# Reading the interface of a minibinder against a beta-lactamase hydrolase-like protein

The starting design is a 72-residue minibinder whose three helices rest mainly against the surface loops of its target, a beta-lactamase hydrolase-like protein from Gammaproteobacteria. All structures and binding effects described here are computed, not measured in a laboratory.

Target sequence: MKQITPNFYVAEQLTPSHMTSLAEAGIRHLICNRPDHEGEAQTDSAVLKASAEQQGMTFDFLPTAPGQFDAELVKQFAALMAGREGKTLAFCRTGTRSLSLWTLANPEHKSRDVLLSLAEHAGYNMSDLIDRVAQ

Starting design: QSLSDYSPEELRRLFAKLREYYGLAAEAAARGESEEEQREIERALREAREEVAAAYGVSIEEVELAYEEFYQ

Backbone model:
């Protein structure tokens, strides 16, 4: 799990065993950006949803192909973030798709330089998509 | 052999089928298509990864990581 801002985190693929620790860390909302059946040994999103809800977290499914971030997906991600209180964690296989969507949606209204710096600190390179961020 | 030894154009050709099937997987998931259709796409992704892995002489895991880095 990588902290991007005080209210936003990204992670690699989750399993049900992660849910207790995420809730204890104060995560209130989960967004799954990985399509079901994408890779072998992948826990289905429905199983993860049930496990997350059992711990009192919300769970939203927004499946996203690697590198295929169209405007509709970005708008849907922004809508999930809008008006939401508490910490959100988004995940896919590596966290990269989730961070790419968050960066493009820019729900915390950061400058492009701040967005690149936040990503770099978390170990991600967003330079290829930063020009697509509305400023 | 390292995937970094290949030109971007060559990698784009090698990854073209993977990119298509990743897109199909996301579309199928978003539409809520049957589990059988999703499993068919998963099988196609696995076969495409195996083909690229054989072409490079690398593991499936290396193919997955290289693809995600190339298209991040």
């Amino acid at each position: 799990m990588k902290q991007i801002t005080p209210n936003f985190y990204v992670a690699e693929q989750l399993t049900p065993s992660h849910m207790t620790s995420l809730a204890e860390a104060g995560i209130r909302h989960l967004i799954c950006n990985r399509p079901d059946h994408e890779g072998e040994a992948q826990t289905d999103s429905a199983v993860l949803k049930a496990s997350a809800e059992q711990q009192g977290m919300t769970f939203d499914f927004l499946p996203t192909a690697p590198g295929q971030f169209d405007a509709e997906l970005v708008k849907q991600f922004a809508a999930l973030m809008a008006g939401r209180e508490g910490k959100t964690l988004a995940f896919c296989r590596t966290g990269t798709r989730s961070l790419s969507l968050w960066t493009l949606a820019n729900p915390e209204h950061k400058s492009r330089d701040v967005l690149l710096s936040l990503a770099e600190h978390a170990g991600y390179n967003m330079s290829d998509l930063i020009d697509r961020v509305a400023q | 052999q390292s995937l970094s030894d290949y030109s971007p154009e060559e990698l784009r050709r090698l990854f073209a089928k993977l990119r298509e099937y990743y897109g199909l997987a996301a579309e199928a998931a978003a539409r809520g298509e049957s589990e059988e259709e999703q499993r068919e796409i998963e099988r196609a992704l696995r076969e495409a990864r195996e083909e690229v892995a054989a072409a490079y002489g690398v593991s499936i895991e290396e193919v997955e990581l290289a693809y995600e880095e190339f298209y991040q």

On binder helix 1, Arg19, Tyr22, Ala26 and Ala29 follow the target's Phe61 to Gln68 stretch, with further contacts to its Pro35 and Glu38. Helix 2 lies against target His37 and Glu38. Helix 3 meets target Pro66, Arg93 and Thr94, and the binder's short tail reaches target Gly67. Each design below is made from the best one so far, the parent, and compared with it.

## Charged residues on the three helices

Changing binder Arg19 to Leu makes the predicted affinity far lower. In the parent, this helix 1 residue hydrogen bonds through its backbone to target Gln68, while the variant cannot be placed reliably on the target. Leucine has the same backbone groups, so that bond alone does not explain the loss.

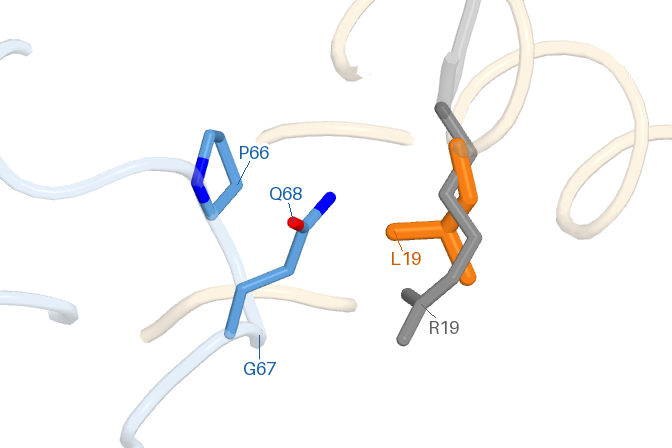
Arg19 to Leu, overlaid on the parent's pose, with the old side chain in gray, the new one in orange, and target Pro66, Gly67 and Gln68 in blue. Only one of the repeated predictions is pictured each time, with dashes for its possible hydrogen bonds; the description keeps to bonds found in a majority of the models.

Glu68 to Arg, on binder helix 3, is strongly disfavored by the calculation. The glutamate lies against target Arg93 and hydrogen bonds to target Thr94. No dependable complex emerges with arginine, plausibly because it brings a positive charge up against another.

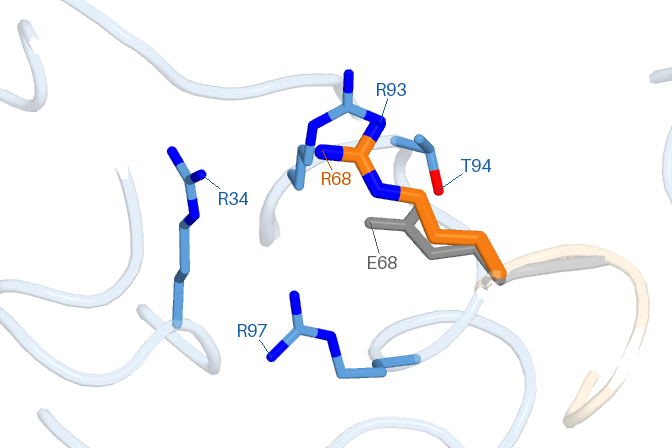
Glu68 to Arg, overlaid on the parent's pose, with target Arg34, Arg93, Thr94 and Arg97.

The next design pairs Arg39 to Lys with Arg46 to Gln on binder helix 2, and it ranks far lower. Its position on the target is uncertain, although in the parent Arg39 has no consistent partner and Arg46 only grazes target Glu40. These sparse contacts do not account for the drop, and neither substitution can be singled out.

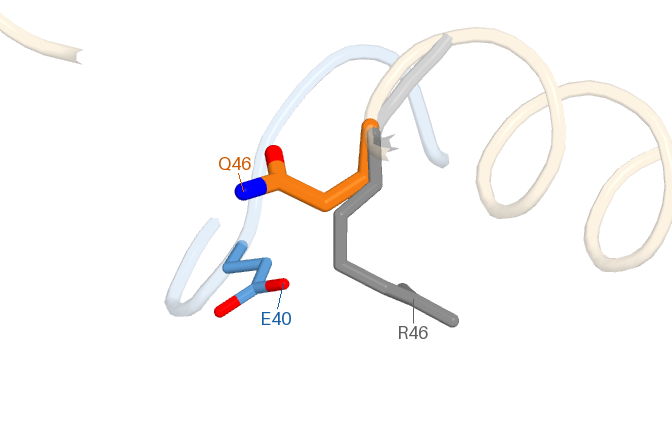
Arg46 to Gln, overlaid on the parent's pose, beside target Glu40.

## Helix 1 and the target's Pro35 loop

With Ala25 to Leu on binder helix 1, the design ranks higher and becomes the parent. Alanine hardly reaches target Pro35, whereas leucine settles against both Pro35 and Glu38. The longer hydrophobic side chain probably fills spare room between the proline ring and the glutamate's carbon chain.

The contacts of helix 2 shift too. Binder Glu35 and Arg39 gain hydrogen bonds to target His37, Glu35 comes near the similarly charged target Asp44, and binder Leu45 loses its contact with target Glu38.

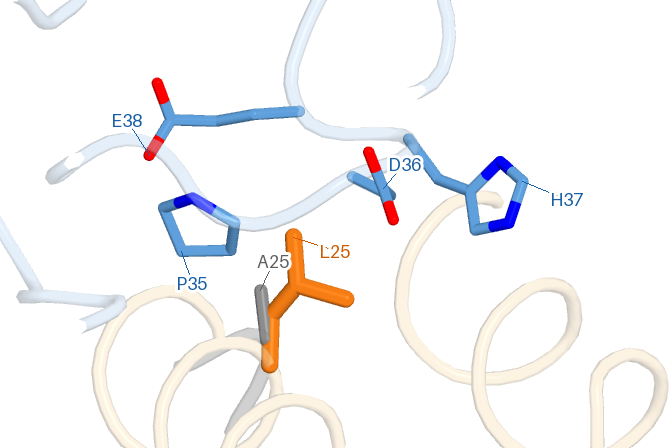
Ala25 to Leu, with target Pro35, Asp36, His37 and Glu38.

## Helix 3 and the tail

Leu65 to Arg, on binder helix 3, is computed to be highly unfavorable. Leucine rests against target Arg93, and the variant has no well-defined bound arrangement. Lost packing or charge repulsion may contribute, at least with the rest of the binder as it stands in this parent.

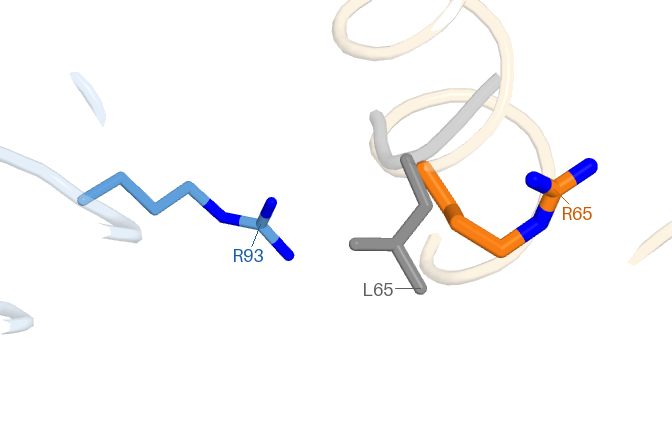
Leu65 to Arg, overlaid on the parent's pose, beside target Arg93.

In the binder's tail, Tyr71 to Gln lowers the predicted affinity sharply and leaves the docking unresolved. Tyr71 shares a backbone-to-backbone hydrogen bond with target Gly67. Glutamine could in principle make the same bond, so the aromatic ring may serve to hold the tail in position.

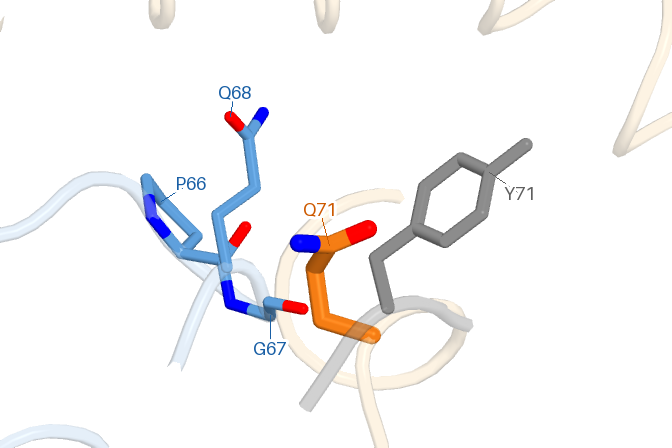
Tyr71 to Gln, overlaid on the parent's pose, with target Pro66, Gly67 and Gln68.

## Along the target's Phe61 to Pro66 stretch

Combining Leu25 to Lys with Ala29 to Val on binder helix 1 gives a design that ranks far lower and has no reliable placement. In the parent, Leu25 touches target Pro35 and Glu38, and Ala29 nestles among target Pro35, Phe61 and Pro63. Lysine brings charge to a partly nonpolar patch, and valine adds bulk where a methyl group already fits. Either or both could be responsible.

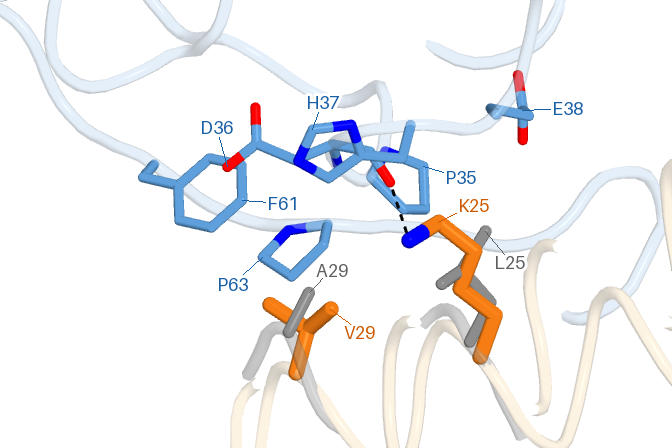
Leu25 to Lys and Ala29 to Val, with target Pro35, Asp36, His37, Glu38, Phe61 and Pro63.

Binder Tyr22 to Phe together with Glu68 to Arg is heavily disfavored, and the modelled complex is uncertain. Tyr22 lies against target Glu38 and Pro66. In this parent, Glu68 sits near the like charge of target Glu38, but it also touches Pro66 and forms salt bridges with Arg93 and Arg97, which arginine cannot do. The charge reversal was very costly alone and could explain this result too, so little can be concluded about the tyrosine's hydroxyl.

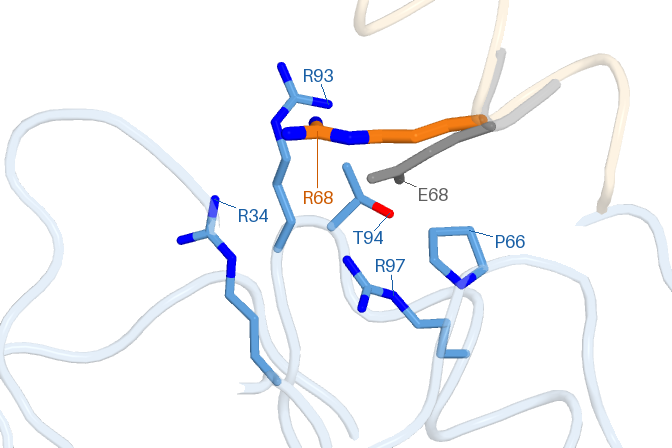
Glu68 to Arg, overlaid on the parent's pose, with target Arg34, Pro66, Arg93, Thr94 and Arg97.

For Ala26 to Ile on binder helix 1, the predicted affinity is much lower. Alanine sits directly against target Thr64 and Ala65, and the calculation finds no convincing fit for the variant. A bulky, beta-branched side chain likely holds the helix away from this loop.

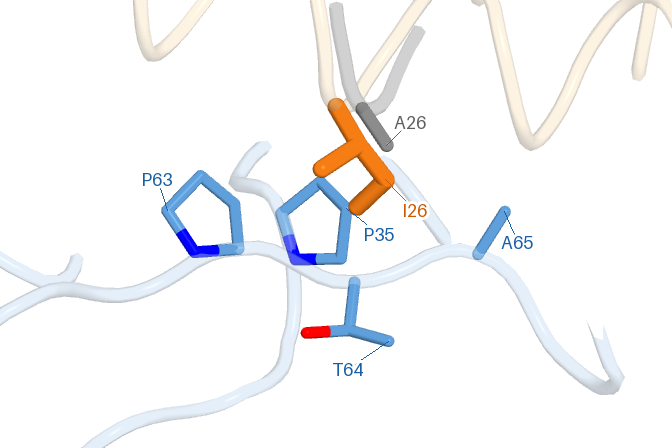
Ala26 to Ile, overlaid on the parent's pose, with target Pro35, Pro63, Thr64 and Ala65.

## The binder's C terminus and the target's Gly67 loop

A design carrying Leu65 to Arg on helix 3 and Gln72 to Pro at the binder's C terminus is favored by the calculation. Both substitutions join Leu25 in the parent. Gln72 only brushes the target, around Thr96, Asn125 and Met126 among others, while Pro72 packs against target Met126 and makes a backbone hydrogen bond to target Ser100. Arg65 keeps just a light touch on target Arg93.

Elsewhere, binder Glu68 gains packing against target Thr94, binder Glu35 and Arg39 lose their hydrogen bonds to target His37, and binder Glu64 loses its salt bridge with target Arg93. Since Leu65 to Arg alone ranks far lower on the same parent, the proline makes the difference, perhaps because its ring restrains the tail. That does not show that Arg65 contributes anything.

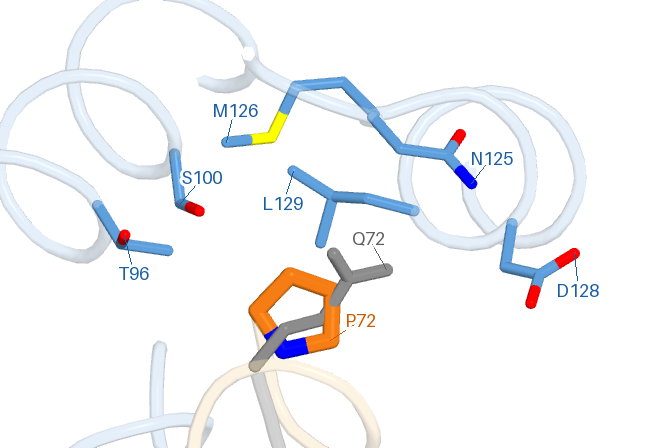
Gln72 to Pro, with target Thr96, Ser100, Asn125, Met126, Asp128 and Leu129.

Binder Arg19 to Val plus Tyr71 to His ranks far lower, with no trustworthy bound structure. Here Arg19 hydrogen bonds to the backbone of target Gly67 and both bonds to and lies against Gln68, while Tyr71 only skims target Pro66 and Gly67. Valine lacks arginine's reach and polar tip, but both positions have been sensitive on their own, so the loss cannot be assigned to one.

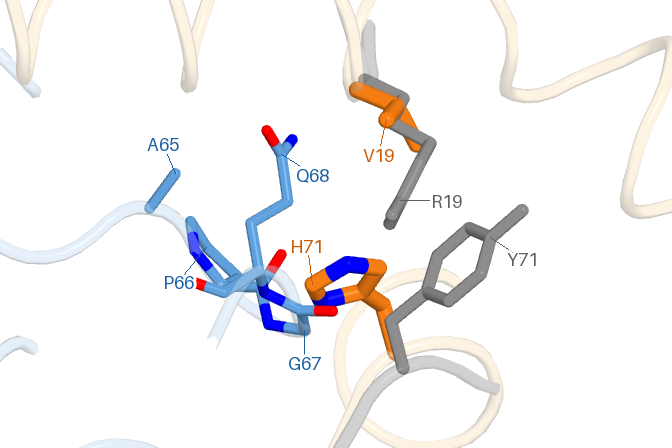
Arg19 to Val and Tyr71 to His, overlaid on the parent's pose, with target Ala65, Pro66, Gly67 and Gln68.

## Contacts at target His37, Arg93 and Pro63

Glu42 to Ala, on binder helix 2, raises the predicted affinity and is carried forward. Both side chains rest against target His37, and with alanine in place binder Glu35 regains its hydrogen bond to that histidine. A methyl group appears sufficient here, and it may ease crowding or remove unhelpful negative charge near an acidic target loop.

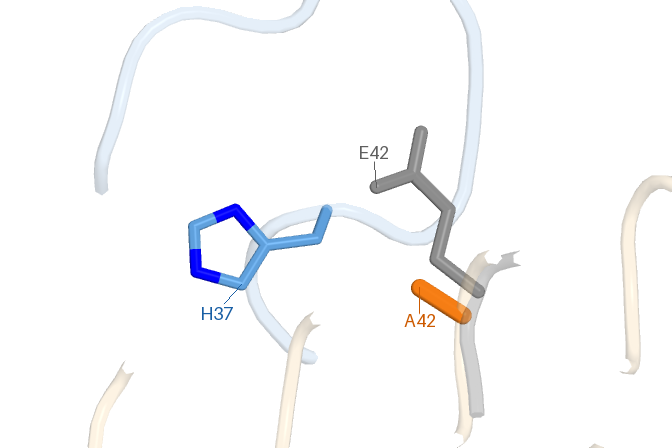
Glu42 to Ala, beside target His37.

Glu64 to Gln, on binder helix 3, leaves the ranking about the same, so the parent stays. Either residue lies against target Arg93. The salt bridge from this position is already absent in the parent, which may be why a neutral side chain of similar shape does as well.

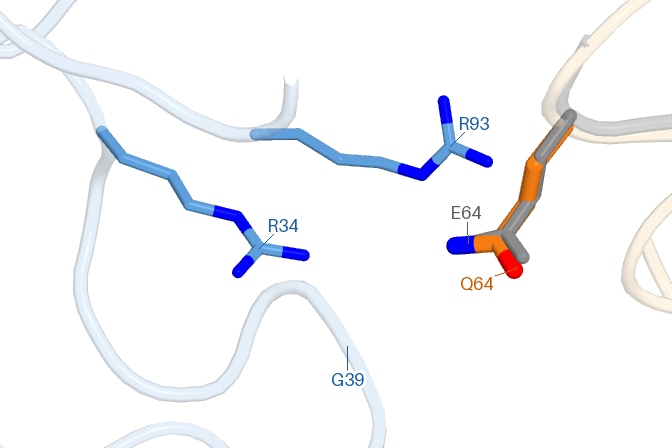
Glu64 to Gln, with target Arg34, Gly39 and Arg93.

With Ala30 to Gln on binder helix 1, the predicted affinity is essentially unchanged, and the substitution is not kept. Alanine scarcely meets target Pro63, whereas glutamine packs against it and hydrogen bonds to its backbone. The cost of ordering a flexible, polar side chain and stripping away its water may cancel the new contacts.

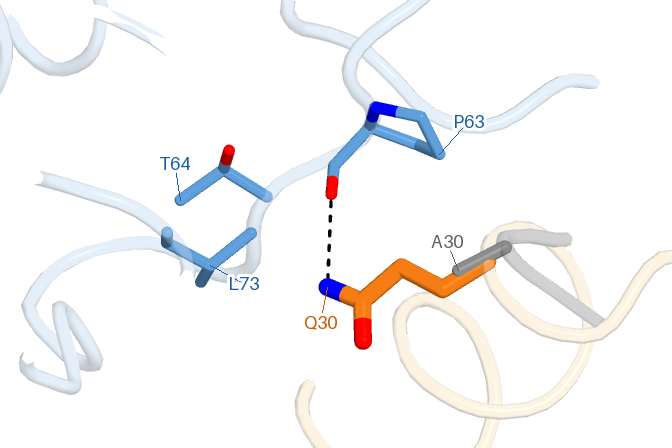
Ala30 to Gln, with target Pro63, Thr64 and Leu73.

## Binder positions 25 and 72

Leu25 to Arg combined with Pro72 to Gln ranks lower than the parent. Arg25 still touches target Pro35 and adds a hydrogen bond to the backbone of Asp36, but it gives up leucine's packing against Glu38. Gln72 trades the bond to target Ser100 for packing against Thr96 and hydrogen bonds with Asn125 and Arg132.

Binder Glu35 and Arg39 also lose contacts with target His37, and binder Arg19 stops packing against target Gln68. Binder Glu68 gains packing against target Pro66 and Arg93 but approaches the negative charge of Glu38. The new contacts apparently do not repay the losses, though each substitution's share is unknown.

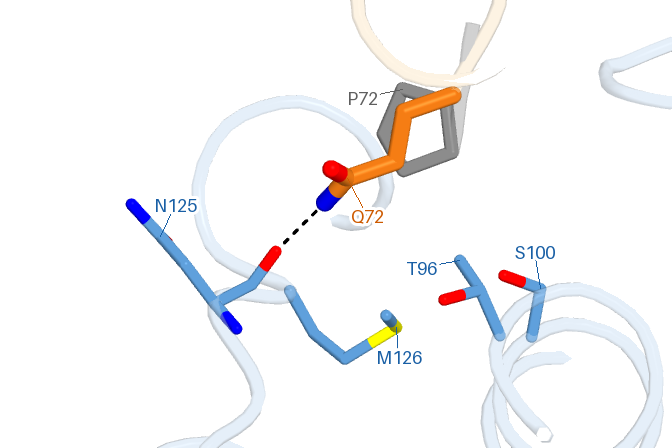
Pro72 to Gln, with target Thr96, Ser100, Asn125 and Met126.

On its own, binder Pro72 to Thr is computed to be very unfavorable. The parent's backbone hydrogen bond to target Ser100 cannot be assessed in the variant, whose placement is unreliable. Threonine has the backbone groups to make that bond, which suggests that proline matters for its shape or rigidity.

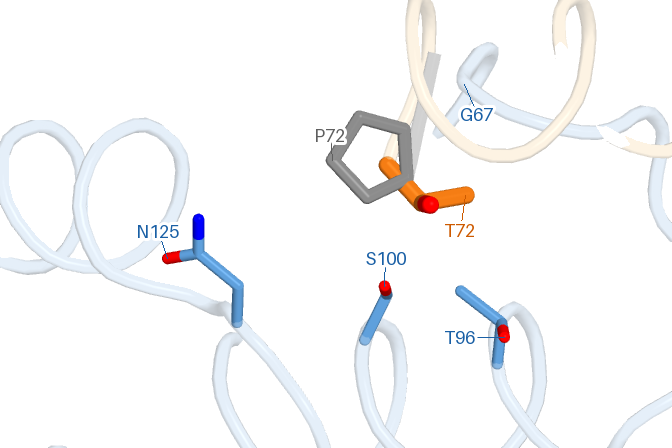
Pro72 to Thr, overlaid on the parent's pose, with target Gly67, Thr96, Ser100 and Asn125.

## The interface as a whole

The best design carries Ala25 to Leu, Glu42 to Ala, Leu65 to Arg and Gln72 to Pro. It ranks far higher than the start, and its interface is predicted with confidence.

Final design: QSLSDYSPEELRRLFAKLREYYGLLAEAAARGESEEEQREIARALREAREEVAAAYGVSIEEVERAYEEFYP

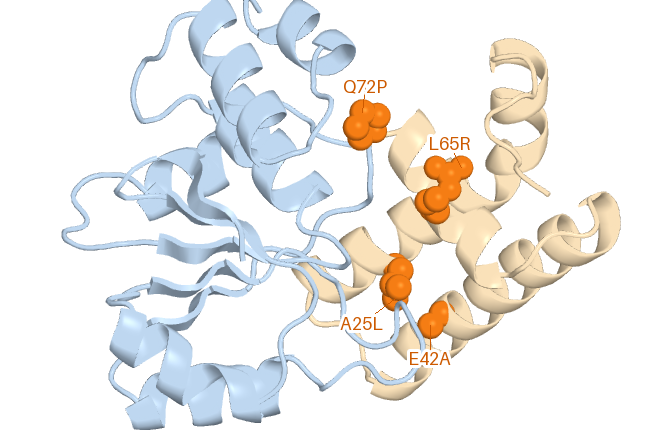
The whole final complex, with the target in pale blue, the binder in pale orange, and side chains that differ from the start as orange spheres.

On binder helix 1, the predictions favor side chains sized to the target's proline-rich loops: hydrophobic Leu25 against Pro35 and Glu38, and small Ala26 against Thr64 and Ala65. Binder Tyr22 and Ala29 complete this face, though neither is varied alone. On helix 2, alanine is favored over glutamate at position 42, joining binder Glu35 and Arg39 around target His37, while binder Arg49 bonds to the backbone of target Glu38.

Elsewhere on the binder, the predictions favor acidic Glu68 facing target Arg93 and Thr94, long, polar Arg19 and aromatic Tyr71 beside target Gly67 and Gln68, and rigid Pro72 at target Ser100. Binder positions 30 and 64 accept glutamine without gain. The calculation disfavors a positive charge at 68, branched bulk at 26, leucine at 19, glutamine at 71, and Arg65 without Pro72. Basic residues at 25 and replacements of Arg39 and Arg46 also call for caution, although the evidence there comes only from paired substitutions.